Side-chain swaps in a minibinder against methionine--tRNA ligase

The target is methionine--tRNA ligase from Phycisphaerae.

Target sequence: MSSETTTTPANPEAQAPKGKPEITFDDFAKIDLRVAKILSAEPHPNADRLLKLQLDDGSGTPRQICAGIREQYSPEDLVGRSIVIVANLAPRKLRGEESRGMLLAASNADKGSDDRSVVVLTPMSEIEPGSVVS

Starting binder sequence: SEGERERLFYRLLKGFTRLAEEGDEESRRVAEEARRGNREIAFIYFEFYWDIIQELMEEERRRR

Computed backbone of the complex, before any changes:
Amino acid sequence: MSSETTTTPANPEAQAPKGKPEITFDDFAKIDLRVAKILSAEPHPNADRLLKLQLDDGSGTPRQICAGIREQYSPEDLVGRSIVIVANLAPRKLRGEESRGMLLAASNADKGSDDRSVVVLTPMSEIEPGSVVS
Amino acid sequence: SEGERERLFYRLLKGFTRLAEEGDEESRRVAEEARRGNREIAFIYFEFYWDIIQELMEEERRRR
Repeated sequence: MSSETTTTPANPEAQAPKGKPEITFDDFAKIDLRVAKILSAEPHPNADRLLKLQLDDGSGTPRQICAGIREQYSPEDLVGRSIVIVANLAPRKLRGEESRGMLLAASNADKGSDDRSVVVLTPMSEIEPGSVVS
Repeated sequence: SEGERERLFYRLLKGFTRLAEEGDEESRRVAEEARRGNREIAFIYFEFYWDIIQELMEEERRRR
């Protein structure tokens, strides 16, 4: 008997999240995924969990998004990094700040779990801001 | 459980209502649809609004 395999506490919320229902390609084709480069990052003035990011999305005009990654990433470590965004979400207004899209991050547990890790996605190699992801 | 899901729903509805009052049109639509009986919409949009709704819920707890 190995008691270590039976005594390791497992937070049920720390298990891998359940999969979502099957979709068609038409559903995926609606999503505009792009590479963007972080031009600046600062704490959200009215939400402790959020960072406010200014992005080069290849359009020639900086794009602002708000992202709940402040606990995982310091602003100064983010500037200059590339991320993947959903570029065509309807804008949201989050405690006075507009968010025009969202970044993609991986997590190892459902939202609300104590053991949840969150890791922002980035291209494995340098590529121009605004590059399409598919 | 049913009771936990019921409590979560009302917390989500409160969060979306607060965001709507602050000018977020998507949150207003979600809150209106949820009040009309389409409660599933609150759970679907939870994925996109988790971080800010968590912030609002924590603020409510601190005000007690």

All structures and binding effects described here are predicted, and none has been measured.

Round 1 is E55W, in helix 3 of the binder. Glu55 lies against the target's Ala47 and Asp48 and hydrogen bonds to the backbone of Asp48 and Arg49, despite sharing Asp48's negative charge. As a result of E55W, predicted affinity is lost, and the starting design remains the running best. The variant cannot be placed reliably on the target. Probably a bulky indole cannot replace a carboxylate that accepts hydrogen bonds from this loop.

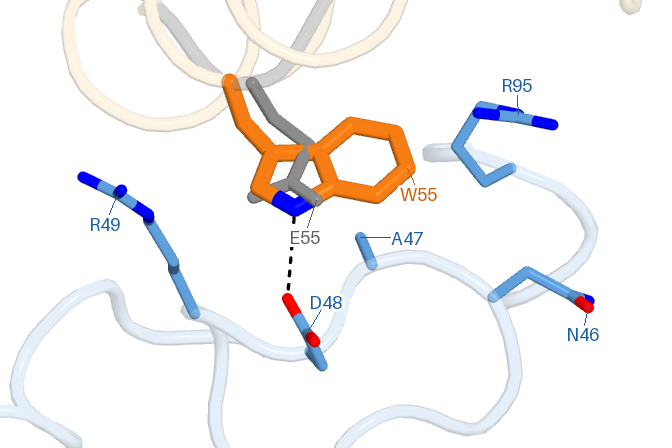
E55W beside target Asn46, Ala47, Asp48, Arg49 and Arg95, with the old side chain gray, the new one orange and target residues blue. In every panel, a dashed line is a polar contact in that particular model; the discussion ignores those that don't recur across predictions.

Round 2 is D24Y, in a binder loop, where Asp24 rests on the target's Arg92 and hydrogen bonds to the backbone of Lys93. All told, the D24Y variant is predicted to bind more weakly, so it is dropped. No dependable bound arrangement emerges. A likely reading is that the edge of this target strand suits a short hydrogen bond acceptor better than a large ring.

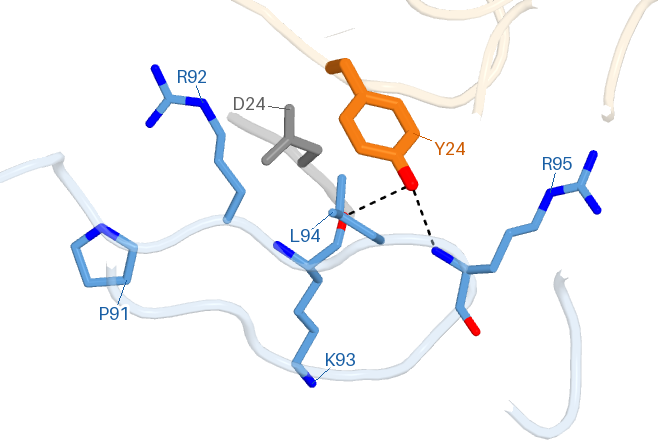
D24Y with the target stretch from Pro91 to Arg95.

Round 3 is I52V, in helix 3, where Ile52 touches the target's Arg95. Modeling suggests that, upon I52V, the binder gains affinity, and this becomes the running best. Val52 touches both Leu94 and Arg95 of the target, while the binder's Asp51 shifts from target Gly68 to Leu50. Valine is still branched and hydrophobic but is one carbon smaller, which may let the helix settle closer to these leucines.

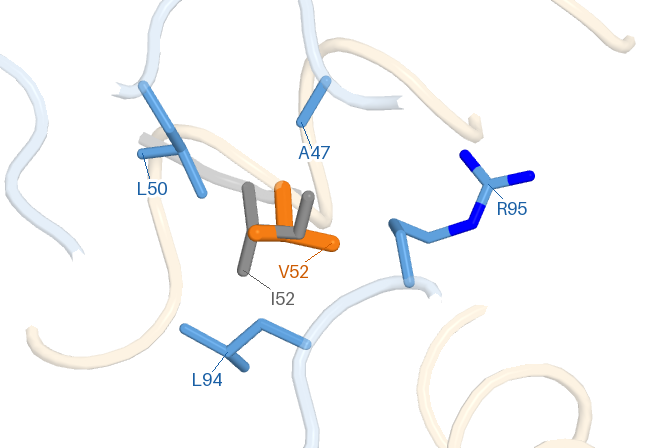
I52V among target Ala47, Leu50, Leu94 and Arg95.

Round 4 is E58R, a charge reversal in helix 3. In the running best, Glu58 has no lasting contact with the target. Relative to that design, E58R seems to leave modeled complex formation unaffected, and it is not kept. Arg58 finds no steady partner either. The binder's Glu55 stops leaning on target Asp48, and its Leu56 leaves target Arg95, apparently at little cost.

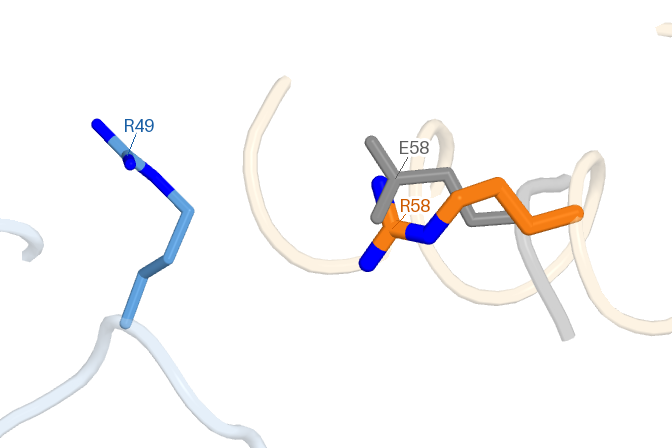
E58R shown with target Arg49.

Round 5 is F48Y, in helix 3. Phe48 nestles against the target's Leu89, Arg92 and Met102, and its backbone hydrogen bonds to Arg92. As a result of F48Y, predicted affinity is gained, and the swap joins I52V in the running best. Tyr48 keeps all those contacts and adds a hydrogen bond to Arg92. The benefit plausibly comes from gaining a polar link while preserving the ring's fit.

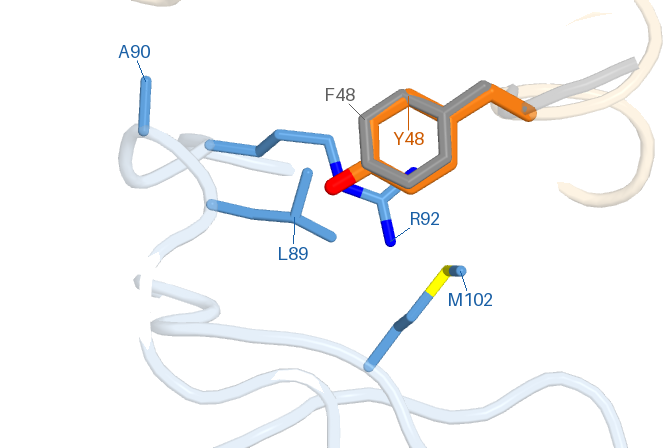
F48Y with target Leu89, Ala90, Arg92 and Met102.

Round 6 is Q54I, in helix 3, where Gln54 only grazes the target's Arg49. Relative to the running best, Q54I seems to favor complex formation in the model, so it is carried forward. Ile54 makes the same glancing contact, and the binder's Glu55 loses its hydrogen bond to the Arg49 backbone. The contacts do not explain this gain.

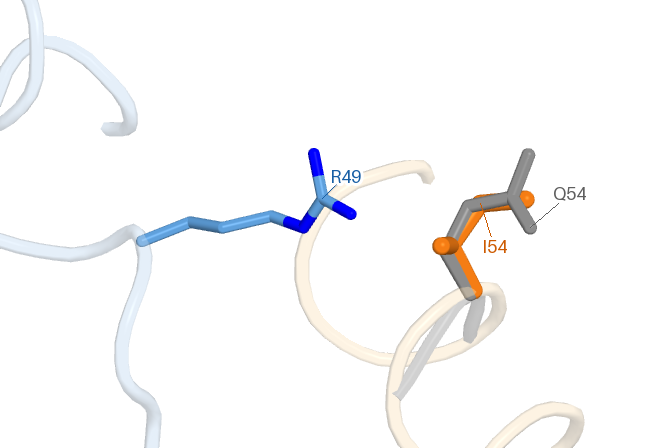
Q54I next to target Arg49.

Round 7 is Y49R, in helix 3. The binder's Tyr49 lies against the target's Arg92 and Leu94. Modeling suggests that, upon Y49R, the binder loses a great deal of affinity, and the swap is discarded. The variant has no trustworthy position on the target. Presumably it suffers from losing the tyrosine's fit, and a positive charge beside Arg92 may add repulsion.

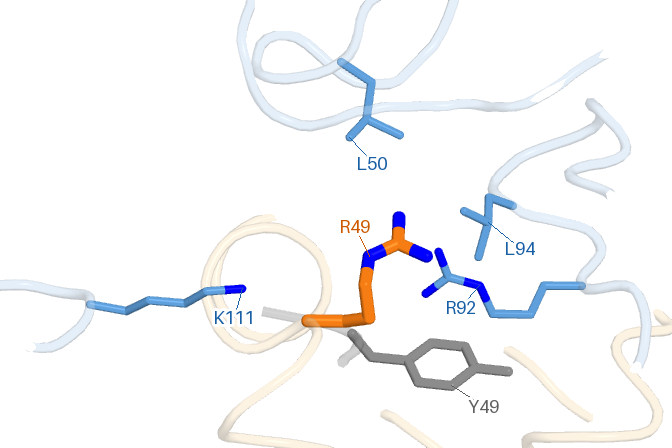
Y49R laid onto the earlier design's pose, with target Leu50, Arg92, Leu94 and Lys111.

Round 8 is L56D, in helix 3, where Leu56 just brushes the target's Arg95. All told, the L56D variant is expected to bind about as well as the running best, which stays as it is. Asp56 forms a salt bridge with Arg95, and the binder's Glu55 also touches and pairs with that arginine, but the binder's Glu22 loses its own bridge to it. Arg95 may simply be trading acidic partners for no net benefit.

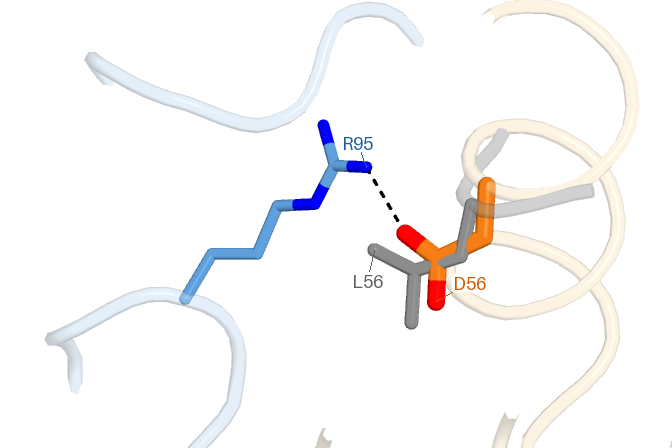
L56D beside target Arg95.

Round 9 is E47K, in helix 3. The binder's Glu47 hydrogen bonds through its backbone to the target's Lys111. As a result of E47K, predicted affinity is neither gained nor lost, and glutamate stays. Lys47 makes the same bond, and the binder's Glu55 regains its bond to the backbone of target Arg49. A main-chain contact need not depend on the side chain, which probably explains why the reversed charge is tolerated.

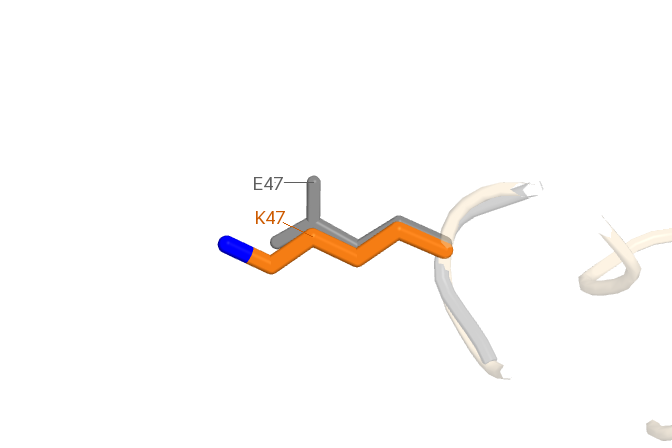
E47K, with no target residue near enough to be drawn.

Round 10 is E55K. Here the binder's Glu55 sits against the target's Ala47 and Asp48, bonding to the Asp48 backbone while close to its negative side chain. Relative to the running best, E55K seems to strongly disfavor modeled complex formation, and it is rejected. Lys55 does form a salt bridge with Asp48, but the packing and the backbone hydrogen bond are gone. Taken with E55W, this suggests that glutamate's fit against the loop matters more than relieving the apparent charge conflict.

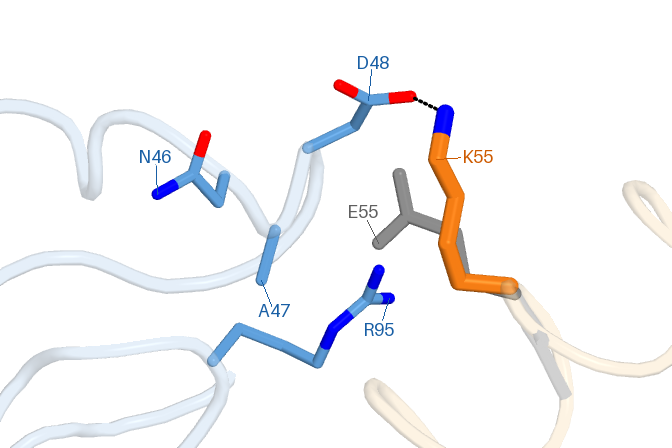
E55K with target Asn46, Ala47, Asp48 and Arg95.

Round 11 is D24Y again, now on a binder carrying I52V, F48Y and Q54I. In this background, Asp24 touches the target's Arg92 and Lys93 and still bonds to the Lys93 backbone. Modeling suggests that the binder loses much of its affinity upon this swap, so aspartate stays. Once more, the variant cannot be positioned with confidence. The changes in helix 3 apparently cannot make up for disturbing this loop contact.

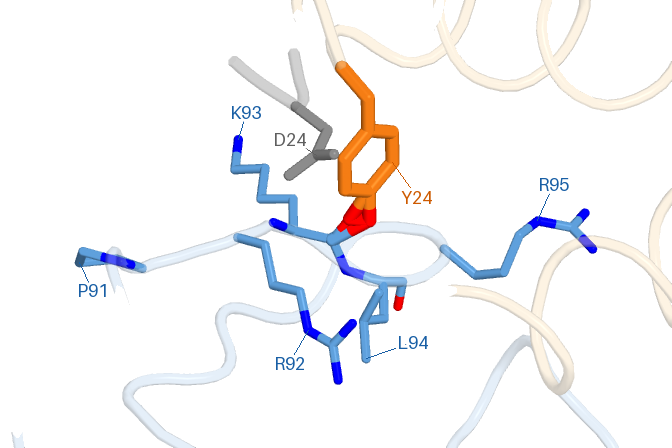
D24Y alongside target Pro91, Arg92, Lys93, Leu94 and Arg95.

Round 12 is D51M, in helix 3, where Asp51 rests against the target's Arg49 and Leu50. All told, the D51M variant is predicted to bind more weakly and is set aside. Met51 keeps Arg49 but exchanges Leu50 for target Gly68. Nearby, binder Val52 reaches Leu50, binder Glu55 bonds to the Arg49 backbone, and binder Glu47 trades its backbone bond to target Lys111 for a salt bridge. These mixed changes give no clear cause, though a short acid may suit the positive Arg49 better than a long neutral chain does.

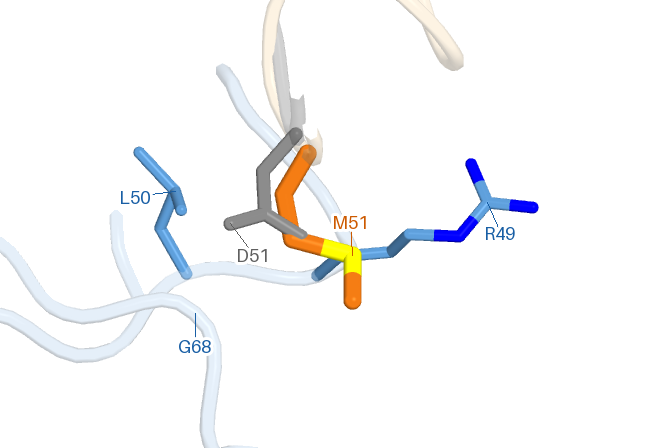
D51M with target Arg49, Leu50 and Gly68.

Round 13 is Y49F, which removes only the hydroxyl from the binder ring that touches the target's Arg92 and Leu94. As a result of Y49F, a large amount of predicted affinity is lost, and tyrosine stays. Phe49 keeps Arg92 but loses Leu94. The binder's Tyr48 gives up target Leu89 and its own backbone bond to Arg92. That arginine now forms a salt bridge with binder Asp24, hydrogen bonds with binder Ser27 and touches binder Glu26, which leaves target Ala90. Since arginine also fares badly at binder position 49, the whole phenol group seems needed to seat this region, although no hydrogen bond from its hydroxyl to the target is seen.

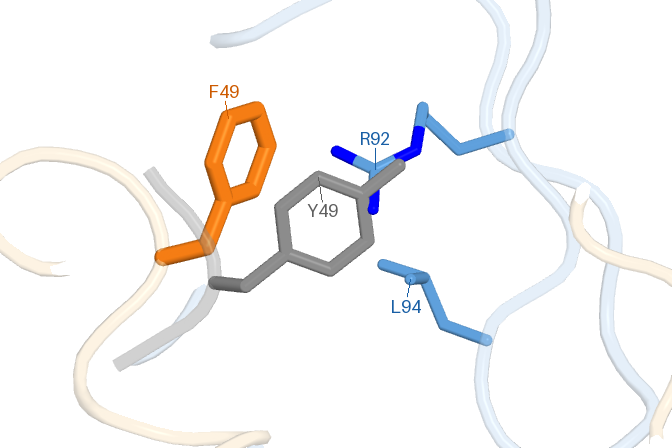
Y49F beside target Arg92 and Leu94.

Round 14 is W50Y, in helix 3, where Trp50 lies on the target's Lys111 and Gly112. Relative to the running best, W50Y seems to leave predicted complex formation unaffected, and it is not adopted. Tyr50 touches only Lys111, while the binder's Glu55 now contacts target Arg49 and bonds to its backbone. A smaller aromatic ring may be enough here, or the changes may offset each other.

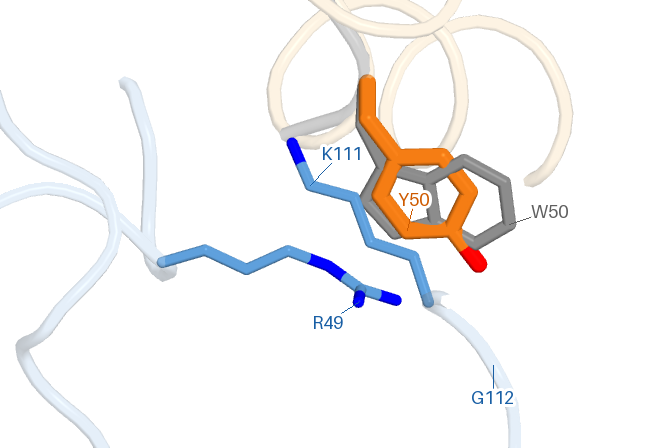
W50Y with target Arg49, Lys111 and Gly112.

Round 15 is K14Y, in helix 1, where Lys14 makes no consistent contact with the target. Modeling suggests that, upon K14Y, the binder retains its affinity, and the running best is unchanged. Tyr14 does not engage the target either, which likely explains the tolerance. The binder's Glu55 picks up a salt bridge with target Arg49 and a hydrogen bond to its backbone, without evident benefit.

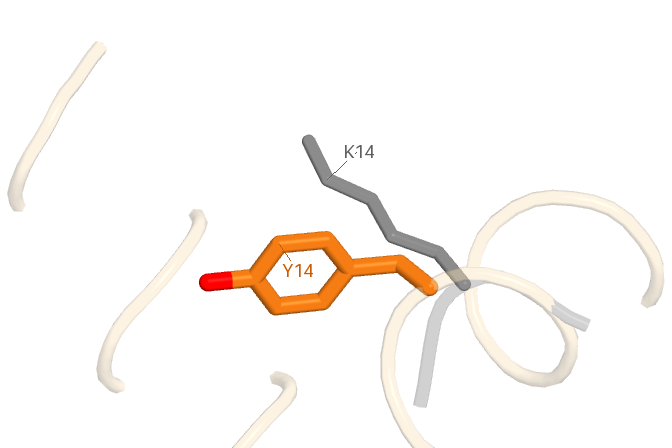
K14Y, with no target residue close enough to appear.

Round 16 is E58L, in helix 3. In the current running best, Glu58 forms a salt bridge with the target's Arg49. All told, the E58L variant is computed to bind much the same, and it is not carried forward. Leu58 has no stable target partner. Together with E58R, this suggests that the bridge, which comes and goes between designs, contributes little.

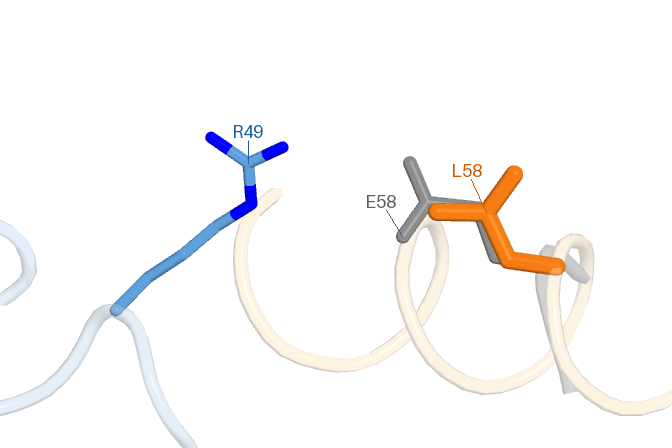
E58L shown with target Arg49.

Round 17 is E26G, in helix 2, where Glu26 touches the target's Ala90. As a result of E26G, expected affinity is neither gained nor lost, so the running best stands. Gly26 makes no persistent target contact. With the whole side chain removed at no clear cost, the contact with Ala90 looks incidental.

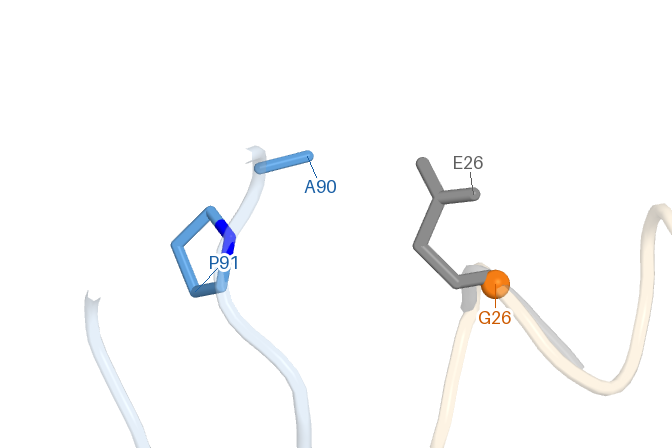
E26G near target Ala90 and Pro91.

Round 18 is E59D, in helix 3, where Glu59 forms a salt bridge with the target's Arg95. Relative to the running best, E59D seems to make no real difference to modeled complex formation, and glutamate is retained. The shorter Asp59 no longer holds on to the target. The bridge may be dispensable because the binder's Glu22 still pairs with Arg95.

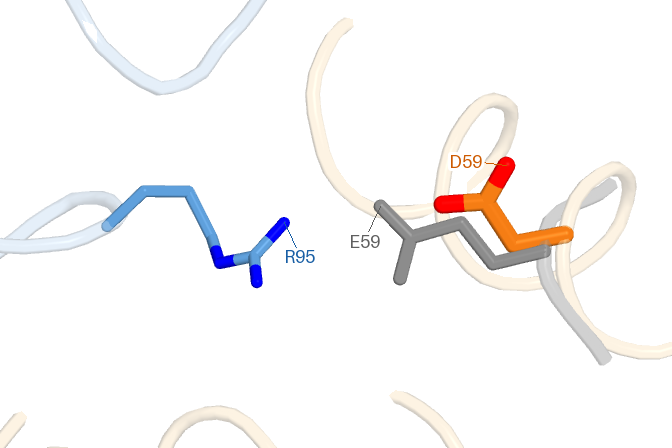
E59D shown with target Arg95.

The best design overall is the one from round 6, carrying F48Y, I52V and Q54I. It is predicted to bind far better than the starting design, and its interface is modeled with confidence.

Final binder sequence: SEGERERLFYRLLKGFTRLAEEGDEESRRVAEEARRGNREIAFIYFEYYWDVIIELMEEERRRR

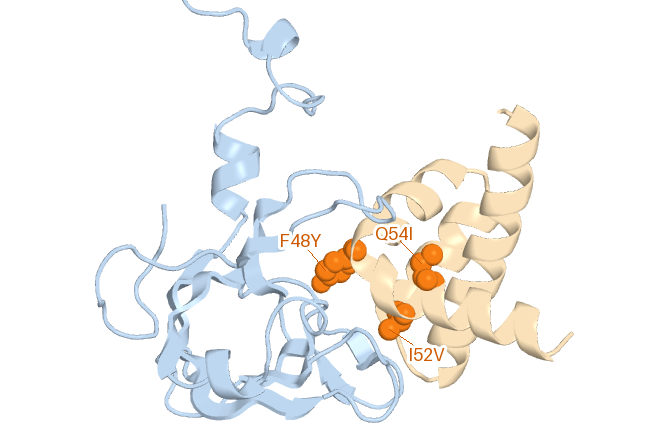
The whole final complex, with the target pale blue, the binder pale orange and the side chains changed by F48Y, I52V and Q54I as orange spheres.

So what does this target want? The predictions favor a binder whose helix 3 presents tyrosines at positions 48 and 49 to the target strand carrying Arg92 and Leu94. Binder Tyr48 combines packing against target Leu89 and Met102 with hydrogen bonding to Arg92, and binder Tyr49 covers Arg92 and Leu94. At binder position 52, valine is preferred to isoleucine and sits against Leu94. At position 54, isoleucine is preferred to glutamine, for reasons the contacts do not reveal.

The predictions also favor keeping the binder's acids that bond to target backbone, Asp24 at Lys93 and Glu55 at Asp48, along with binder Asp51 beside target Arg49 and Leu50. Binder positions 14, 26, 47, 50, 56, 58 and 59 tolerate the swaps tried, taken one at a time, even where a salt bridge is made or broken.

What they disfavor is a bulky ring at binder position 24 or 55, methionine at 51, and either arginine or the seemingly conservative phenylalanine at 49. They also strongly disfavor lysine at 55, where a salt bridge with target Asp48 comes at the expense of close packing and a backbone hydrogen bond.